# Reading a nanobody interface on a DUF2442 protein

The starting design is a nanobody (VHH) that sits against a DUF2442 domain-containing protein from Brachyspira, using all three CDR loops and part of its framework. Every structure and binding outcome described here is a computational prediction, not a measurement.

Target sequence: MTFHKIKNVKALDNLILEIIFENEEIKYYDIKKLISEHKEFEILNDKTLFNLVKVDVGGYGISWNDDLDISCNTLYYSPS

Starting design: DVQLVESGGGLVQAGGSLRLSCAASGFTISGNYMYWGRQAPGKGREWVSDISKSGSSTYYASSVKGRFTISRDNAKNTLYLQMNNLKPEDTALYYCVKGGGKSPSDTHEVWGQGTQVTVSS

Predicted starting complex, target first:
């Protein structure tokens, strides 16, 4: 059982994230589904905020701010 | 000094419910990714659920989705796993795990010793 730590994240058009994991796997994550399930993520429709996404220290997740974040394992095991 | 202590396990009949608790000390769970994992007899460890630092997002393994709910109470420094409609295949040792936080000094995972859940048919 391992943490699928994140090496890099890139914000793409249409609310898509490109995620590169430490094992070099590349996955694409569509934020629109997350927004439909969790209203607190609706602010990511603002492209300025969406583009501020960063990998958290240690690669345990990604964050836009203190209130909006997603764990590395959530991103790894979510359907793309 | 970082420590995670799980409780709330036990023997329950199929269809029953249990609520696991994970009391954290030596750090605050606010600002940290928190996880539940489990290990069934004779099997490898697997991730069950996780919750983001802010609590804004959660993950569930497909085998437990819709039956288990992860939550945190930052004021009590405690992580929870509500387990409903338990099945014999949920029988396992359940681990609380701390992932990294937002500070550079808080970058390593810590594992609890686990609490046993046994579901009889």
């Amino acid at each position: 059982m391992t943490f699928h730590k994140i090496k890099n994240v890139k914000a793409l058009d249409n609310l898509i994230l490109e995620i590169i994991f430490e094992n070099e796997e590349i996955k694409y994550y569509d934020i629109k589904k997350l927004i439909s399930e969790h209203k607190e993520f609706e602010i990511l429709n603002d492209k300025t905020l969406f583009n501020l996404v960063k990998v958290d220290v240690g690669g345990y997740g990604i964050s836009w701010n203190d209130d909006l974040d997603i764990s590395c394992n959530t991103l790894y095991y979510s359907p793309s | 000094d970082v420590q995670l202590v799980e409780s709330g396990g036990g023997l329950v009949q199929a269809g029953g419910s249990l609520r696991l608790s994970c009391a954290a000390s030596g750090f605050t769970i606010s600002g940290n990714y928190m996880y539940w994992g489990r290990q069934a007899p004779g099997k490898g460890r697997e991730w069950v659920s996780d919750i983001s630092k802010s609590g804004s997002s959660t993950y569930y393994a497909s085998s437990v989705k819709g039956r288990f709910t992860i939550s945190r109470d930052n004021a009590k420094n405690t992580l929870y796993l509500q387990m409903n409609n338990l099945k014999p295949e949920d029988t396992a040792l359940y681990y609380c795990v701390k992932g990294g936080g937002k500070s550079p000094s808080d970058t390593h995972e810590v594992w609890g010793q686990g609490t046993q859940v046994t579901v009889s048919s």

Residues are numbered sequentially along each chain, without an antibody numbering scheme. In CDR1, Tyr33 lies across the target's strands and Tyr35 meets target Phe3 and Asn73. CDR2 gathers hydrogen bonds around target Asp69 and reaches the helix bearing Thr74 and Tyr77. CDR3 touches target Tyr60, while framework residues cover the target's N-terminus.

Each variant makes one substitution in the parent sequence, meaning the best design so far.

## The CDR3 and CDR2 loops

Pro104→Val changes a CDR3 residue that only grazes target Val57. The substitution is predicted to be harmless, with no real gain, and proline stays. Valine rests more fully against Val57, but this added nonpolar contact appears to count for little.

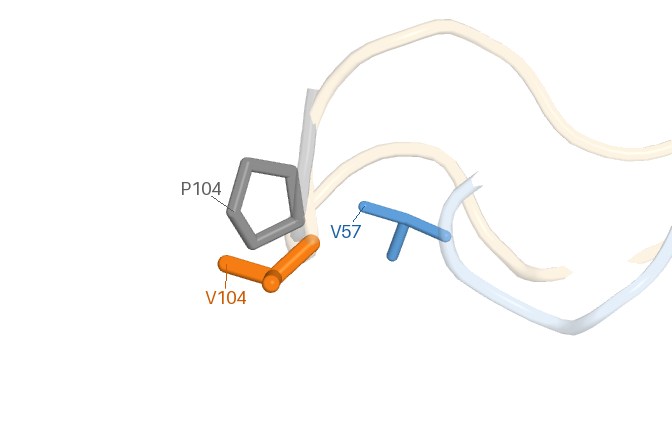
Pro104→Val beside target Val57, with the old side chain in gray, the new one in orange and target residues in blue. Each close-up shows one of several predicted models, with close polar atoms joined by dashes; some don't hold up in repeat predictions, and the text doesn't count them.

Ser56→Arg replaces a CDR2 serine that touches target Phe41 and hydrogen bonds to Asp69 and the backbone of Asp67. This variant scores about level with the parent sequence and is not kept. Arginine reaches target Glu40 and forms a salt bridge with Asp67 but gives up the bonds to Asp69, so gains and losses may cancel.

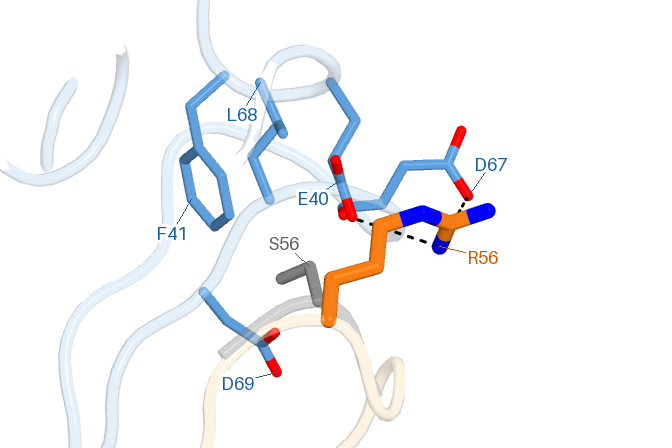
Ser56→Arg with target Glu40, Phe41, Asp67 and Asp69.

Tyr59→Arg exchanges a CDR2 ring lying against target Thr74 and Tyr77 for a flexible, charged chain. The modelled interface deteriorates. Arginine keeps both neighbors and bonds to the Tyr77 backbone, but binder Trp47 loses target Thr2 and binder Tyr35 loses target Asn73. A flat ring probably suits this helical surface better.

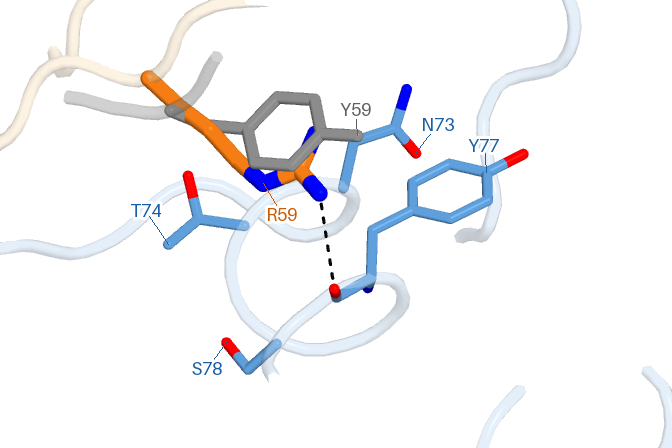
Tyr59→Arg near target Asn73, Thr74 and Tyr77.

In CDR3, Lys102→Tyr alters a residue that forms a salt bridge with target Asp66. Predicted binding is essentially unchanged, and lysine remains. Tyrosine merely brushes target Val57, which suggests that the salt bridge contributes little, as is common for charge pairs exposed to water.

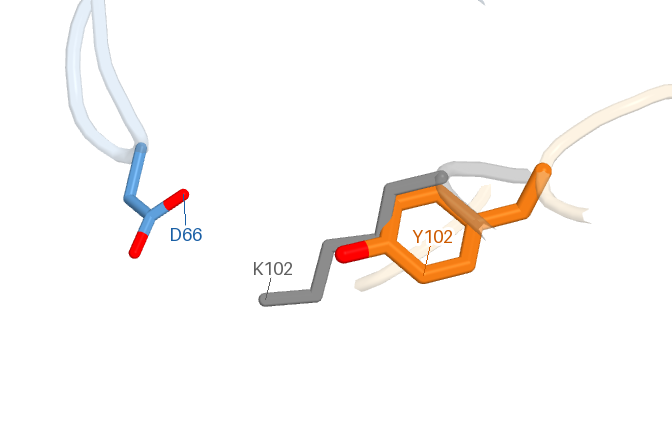
Lys102→Tyr with target Asp66.

Thr107→Ile concerns a CDR3 residue whose backbone hydrogen bonds to target Tyr60. The variant is predicted to bind better and becomes the parent sequence. Isoleucine preserves that bond and adds contact with target Val57. Both side chains are β-branched, so the likely benefit is extra nonpolar surface with similar backbone preferences.

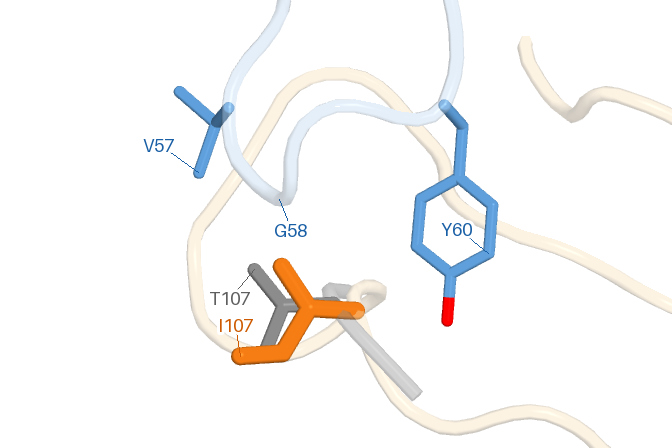
Thr107→Ile beside target Val57, Gly58 and Tyr60.

Tyr59→Phe removes the hydroxyl from a ring that now touches target Asn73, Thr74 and Tyr77. The modelled interface improves, and Phe59 is carried forward with Ile107. The ring keeps Thr74 but otherwise has new target neighbors: Leu34, His38, Phe41 and Ile70. Without a hydroxyl that needs water or a bonding partner, it can presumably settle into this largely hydrophobic patch.

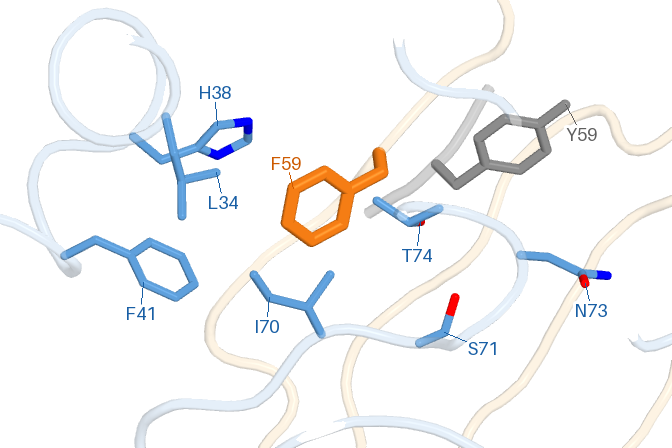
Tyr59→Phe among target Leu34, His38, Phe41, Ile70 and Thr74.

## Around the target's Ser71 and Thr74

Asp50→His changes the CDR2 residue that hydrogen bonds to target Ser71 and Thr74. The result scores far below the parent sequence. Histidine still bonds to both, so lost hydrogen bonds at this position cannot be the explanation. Binder Tyr35 and Trp47 each lose some contact, hinting that the ring crowds its neighbors, and the missing negative charge may matter too.

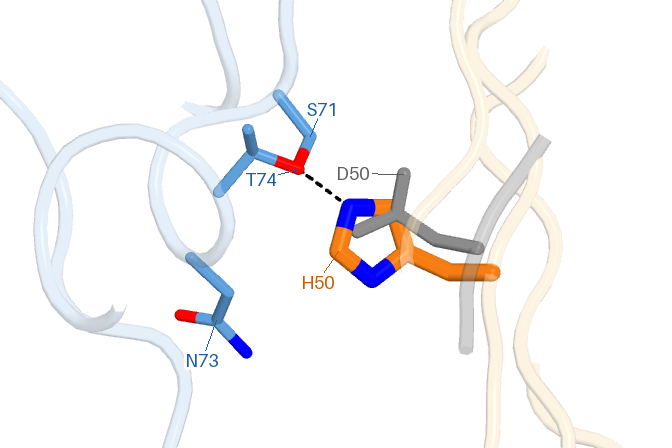
Asp50→His with target Ser71, Asn73 and Thr74.

Tyr35→Arg replaces a CDR1 ring that spans target Met1, Phe3, Ser71 and Asn73. This is predicted to be very harmful. Arginine holds on to Phe3 and bonds to the backbone of target Thr2, but abandons the other contacts. A narrow, charged chain seems a poor replacement for a ring that links the target's N-terminus to the region around Ser71.

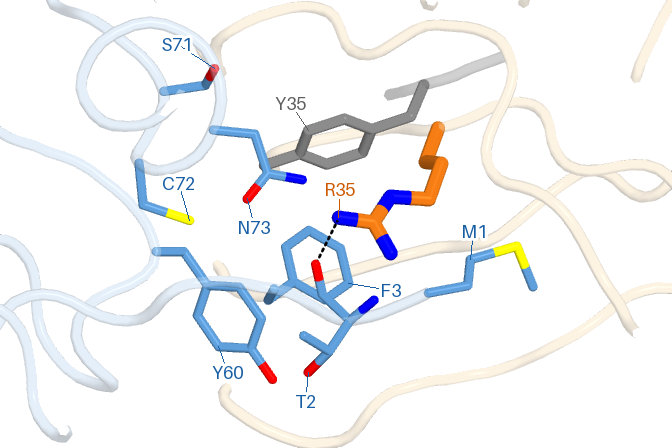
Tyr35→Arg among target Met1, Thr2, Phe3, Ser71 and Asn73.

Tyr33→Lys alters the CDR1 residue that hydrogen bonds to target Asp56 and the Ile70 backbone while covering Tyr60, Gly61 and Asp69 through Ser71. The variant is predicted to bind worse. Lysine forms salt bridges with target Asp56 and Asp69 but no longer reaches Gly61 or Ile70. The new charge pairs may not repay the cost of stripping water from the lysine.

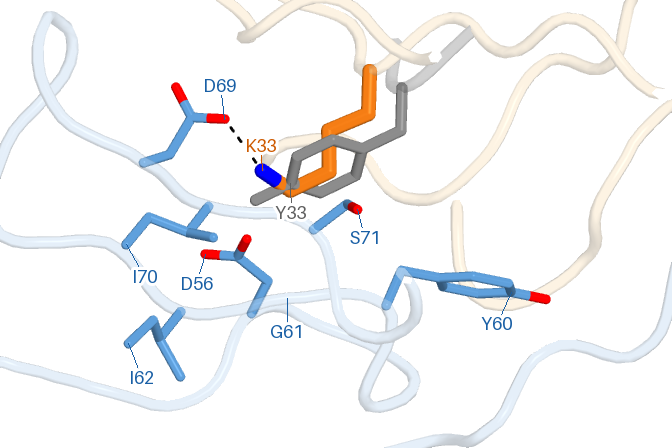
Tyr33→Lys with target Asp56, Tyr60, Gly61, Asp69, Ile70 and Ser71.

Phe59→Ile puts a branched aliphatic chain in place of the ring that contacts target Leu34, His38, Phe41, Ile70 and Thr74. The modelled interface deteriorates sharply. Of those partners, only Thr74 remains. Hydrophobicity alone is apparently insufficient, and the patch seems to need the reach and flat shape of phenylalanine.

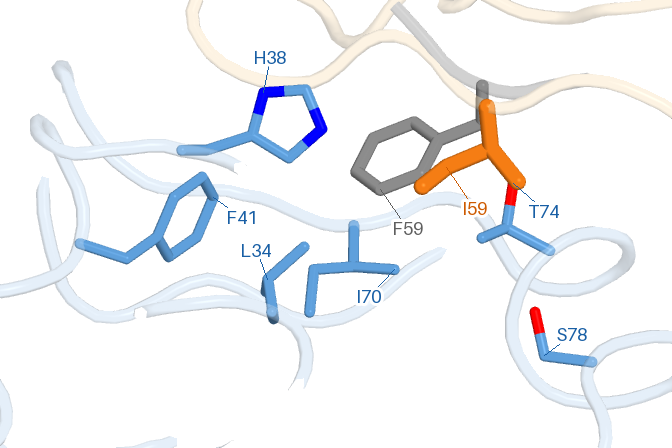
Phe59→Ile among target Leu34, His38, Phe41, Ile70 and Thr74.

## Along the strand that carries target Asp69

Lys53→Ala trims a CDR2 side chain that forms a salt bridge with target Asp56, hydrogen bonds to Ser63 and leans on Asp69. The substitution is predicted to be helpful, and Ala53 joins Phe59 and Ile107 in the parent sequence. Alanine retains only the bond from its backbone to Asp69, but binder Ser52 and Ser54 gain hydrogen bonds to that same target residue. A small side chain may let the loop seat more neatly, outweighing the lost salt bridge.

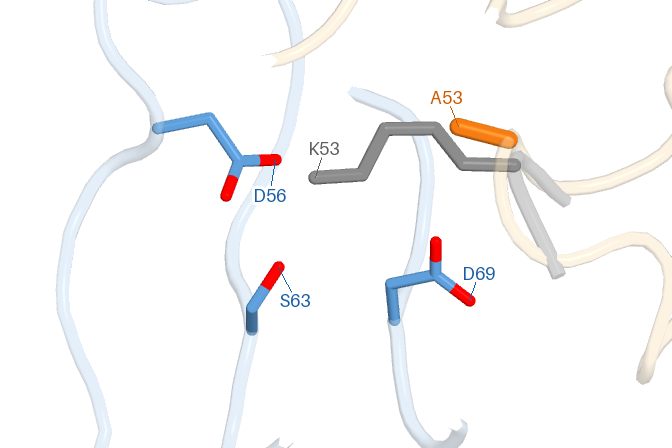
Lys53→Ala beside target Asp56, Ser63 and Asp69.

Tyr33→His offers a smaller ring where tyrosine bonds to target Asp56 and covers Tyr60, Gly61 and the Asp69 strand. It scores below the parent sequence. Histidine touches target Tyr60, Asp69 and Ser71 but loses Asp56, Gly61 and Ile70, and binder Ile107 loses its backbone bond to Tyr60. One possible cost is burying a polar ring with no hydrogen bond to the target.

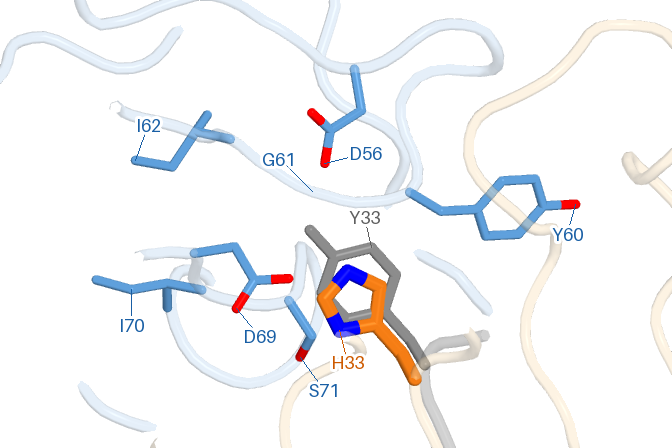
Tyr33→His with target Asp56, Tyr60, Gly61, Asp69, Ile70 and Ser71.

Ser57→Thr adds a methyl group to a CDR2 serine that hydrogen bonds to target Glu40 and touches Phe41. Predicted binding is worse. Threonine gains target Leu34 and a bond to the Asp69 backbone but drops Glu40, while binder Tyr33 and Tyr35 both lose contacts. The branch may shift how the nanobody sits, at the expense of CDR1.

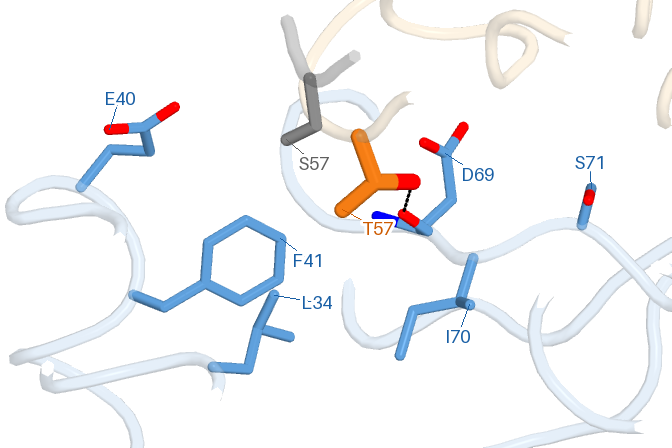
Ser57→Thr near target Leu34, Glu40, Phe41 and Asp69.

Asp50→Leu swaps the carboxylate that bonds to target Ser71 and Thr74 for a nonpolar group of similar shape. The change is predicted to be harmful. Leucine rests against target Ser71 and Asn73, but its side chain cannot hydrogen bond. Taken with the histidine variant, this suggests that the target's hydroxyls prefer a compact, negatively charged acceptor.

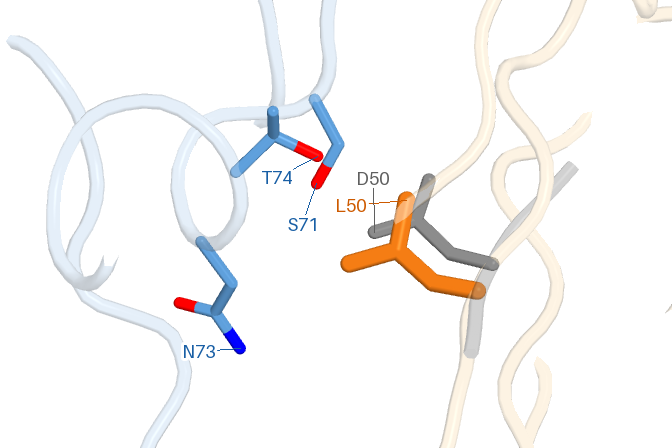
Asp50→Leu with target Ser71, Asn73 and Thr74.

Ala53→Asn places an amide on a residue whose only contact is from its backbone to target Asp69. This variant is predicted to bind far worse. The backbone bond survives and little else changes: binder Tyr35 loses its bond to target Ser71, and binder Ser54 gains one to the target's Asp67 backbone. The contacts do not explain so large a drop, although both comparisons at this position favor the smaller residue.

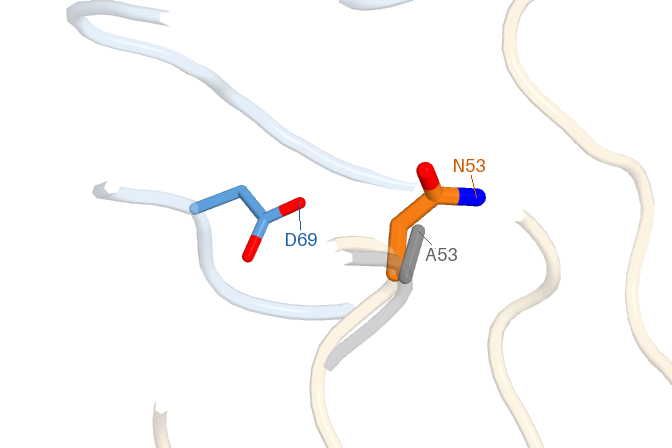
Ala53→Asn beside target Asp69.

## The CDR1 tyrosines

Tyr35→Arg returns, now alongside Ala53, where the tyrosine touches target Met1, Phe3 and Asn73 and hydrogen bonds to Ser71. Once more it scores far below the parent sequence. Arginine engages only the target's N-terminal Met1, Thr2 and Phe3. The same result in two backgrounds supports the inference that the ring's reach toward Ser71 and Asn73 matters.

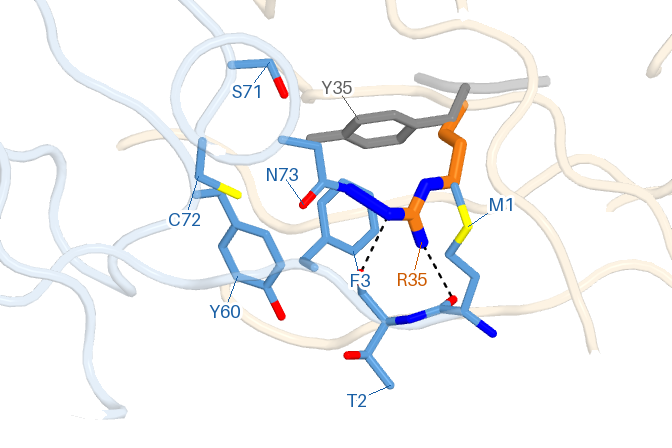
Tyr35→Arg with target Met1, Thr2, Phe3, Ser71 and Asn73.

Tyr33→Thr shortens the side chain that bonds to target Asp56 and lies over Tyr60, Gly61 and Asp69 through Ser71. The substitution is predicted to be harmless, though without benefit, so tyrosine stays. Threonine only skims Asp69 and Ser71, and the contacts do not show what makes up for the ring. Lysine and histidine therefore probably suffer more from what they introduce than from the loss of tyrosine.

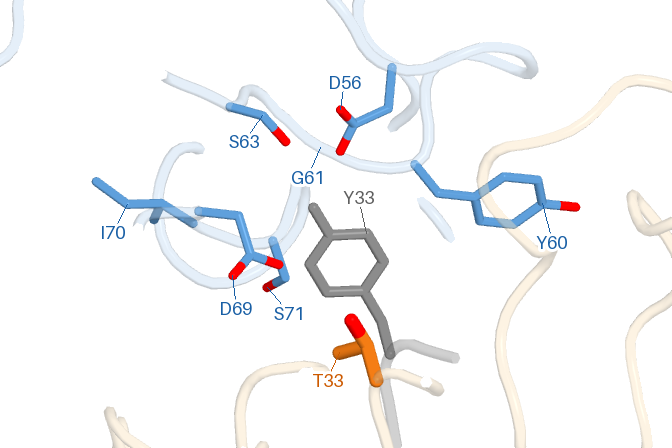
Tyr33→Thr with target Asp56, Tyr60, Gly61, Asp69, Ile70 and Ser71.

## The interface as a whole

The best design of the series carries Lys53→Ala, Tyr59→Phe and Thr107→Ile. It is predicted to bind far better than the starting design, and its interface is modelled with confidence.

Final design: DVQLVESGGGLVQAGGSLRLSCAASGFTISGNYMYWGRQAPGKGREWVSDISASGSSTFYASSVKGRFTISRDNAKNTLYLQMNNLKPEDTALYYCVKGGGKSPSDIHEVWGQGTQVTVSS

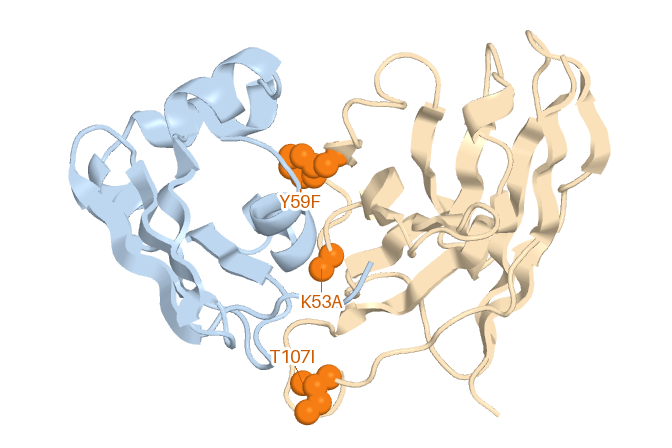
The final complex, with the target in pale blue, the binder in pale orange and the side chains that differ from the start as orange spheres.

The predictions favor aromatic side chains at binder positions 59 and 35. Phenylalanine at 59 reaches the hydrophobic patch around target Leu34, Phe41 and Ile70, and is preferred to tyrosine, arginine or isoleucine. Tyrosine at 35 spans target Phe3, Ser71 and Asn73, and arginine is strongly disfavored there. In CDR3, isoleucine is preferred to threonine at 107, where the backbone bonds to target Tyr60, although its contact with Val57 does not persist in the final model.

Along the target's Asp69 strand and the adjoining helix, the predictions favor compact CDR2 residues: aspartate at 50 for the hydroxyls of target Ser71 and Thr74, alanine at 53 between the serines that bond to target Asp69, and serine at 57. Every larger side chain compared at these positions scores lower. Binder positions 56, 102 and 104 each tolerate the one substitution tried, and 33 accepts tyrosine or threonine while disfavoring lysine and histidine. Positive charge added simply to match this acidic surface is best avoided, since lysine at 33 or 53 and arginine at 56 all form salt bridges without improving predicted binding.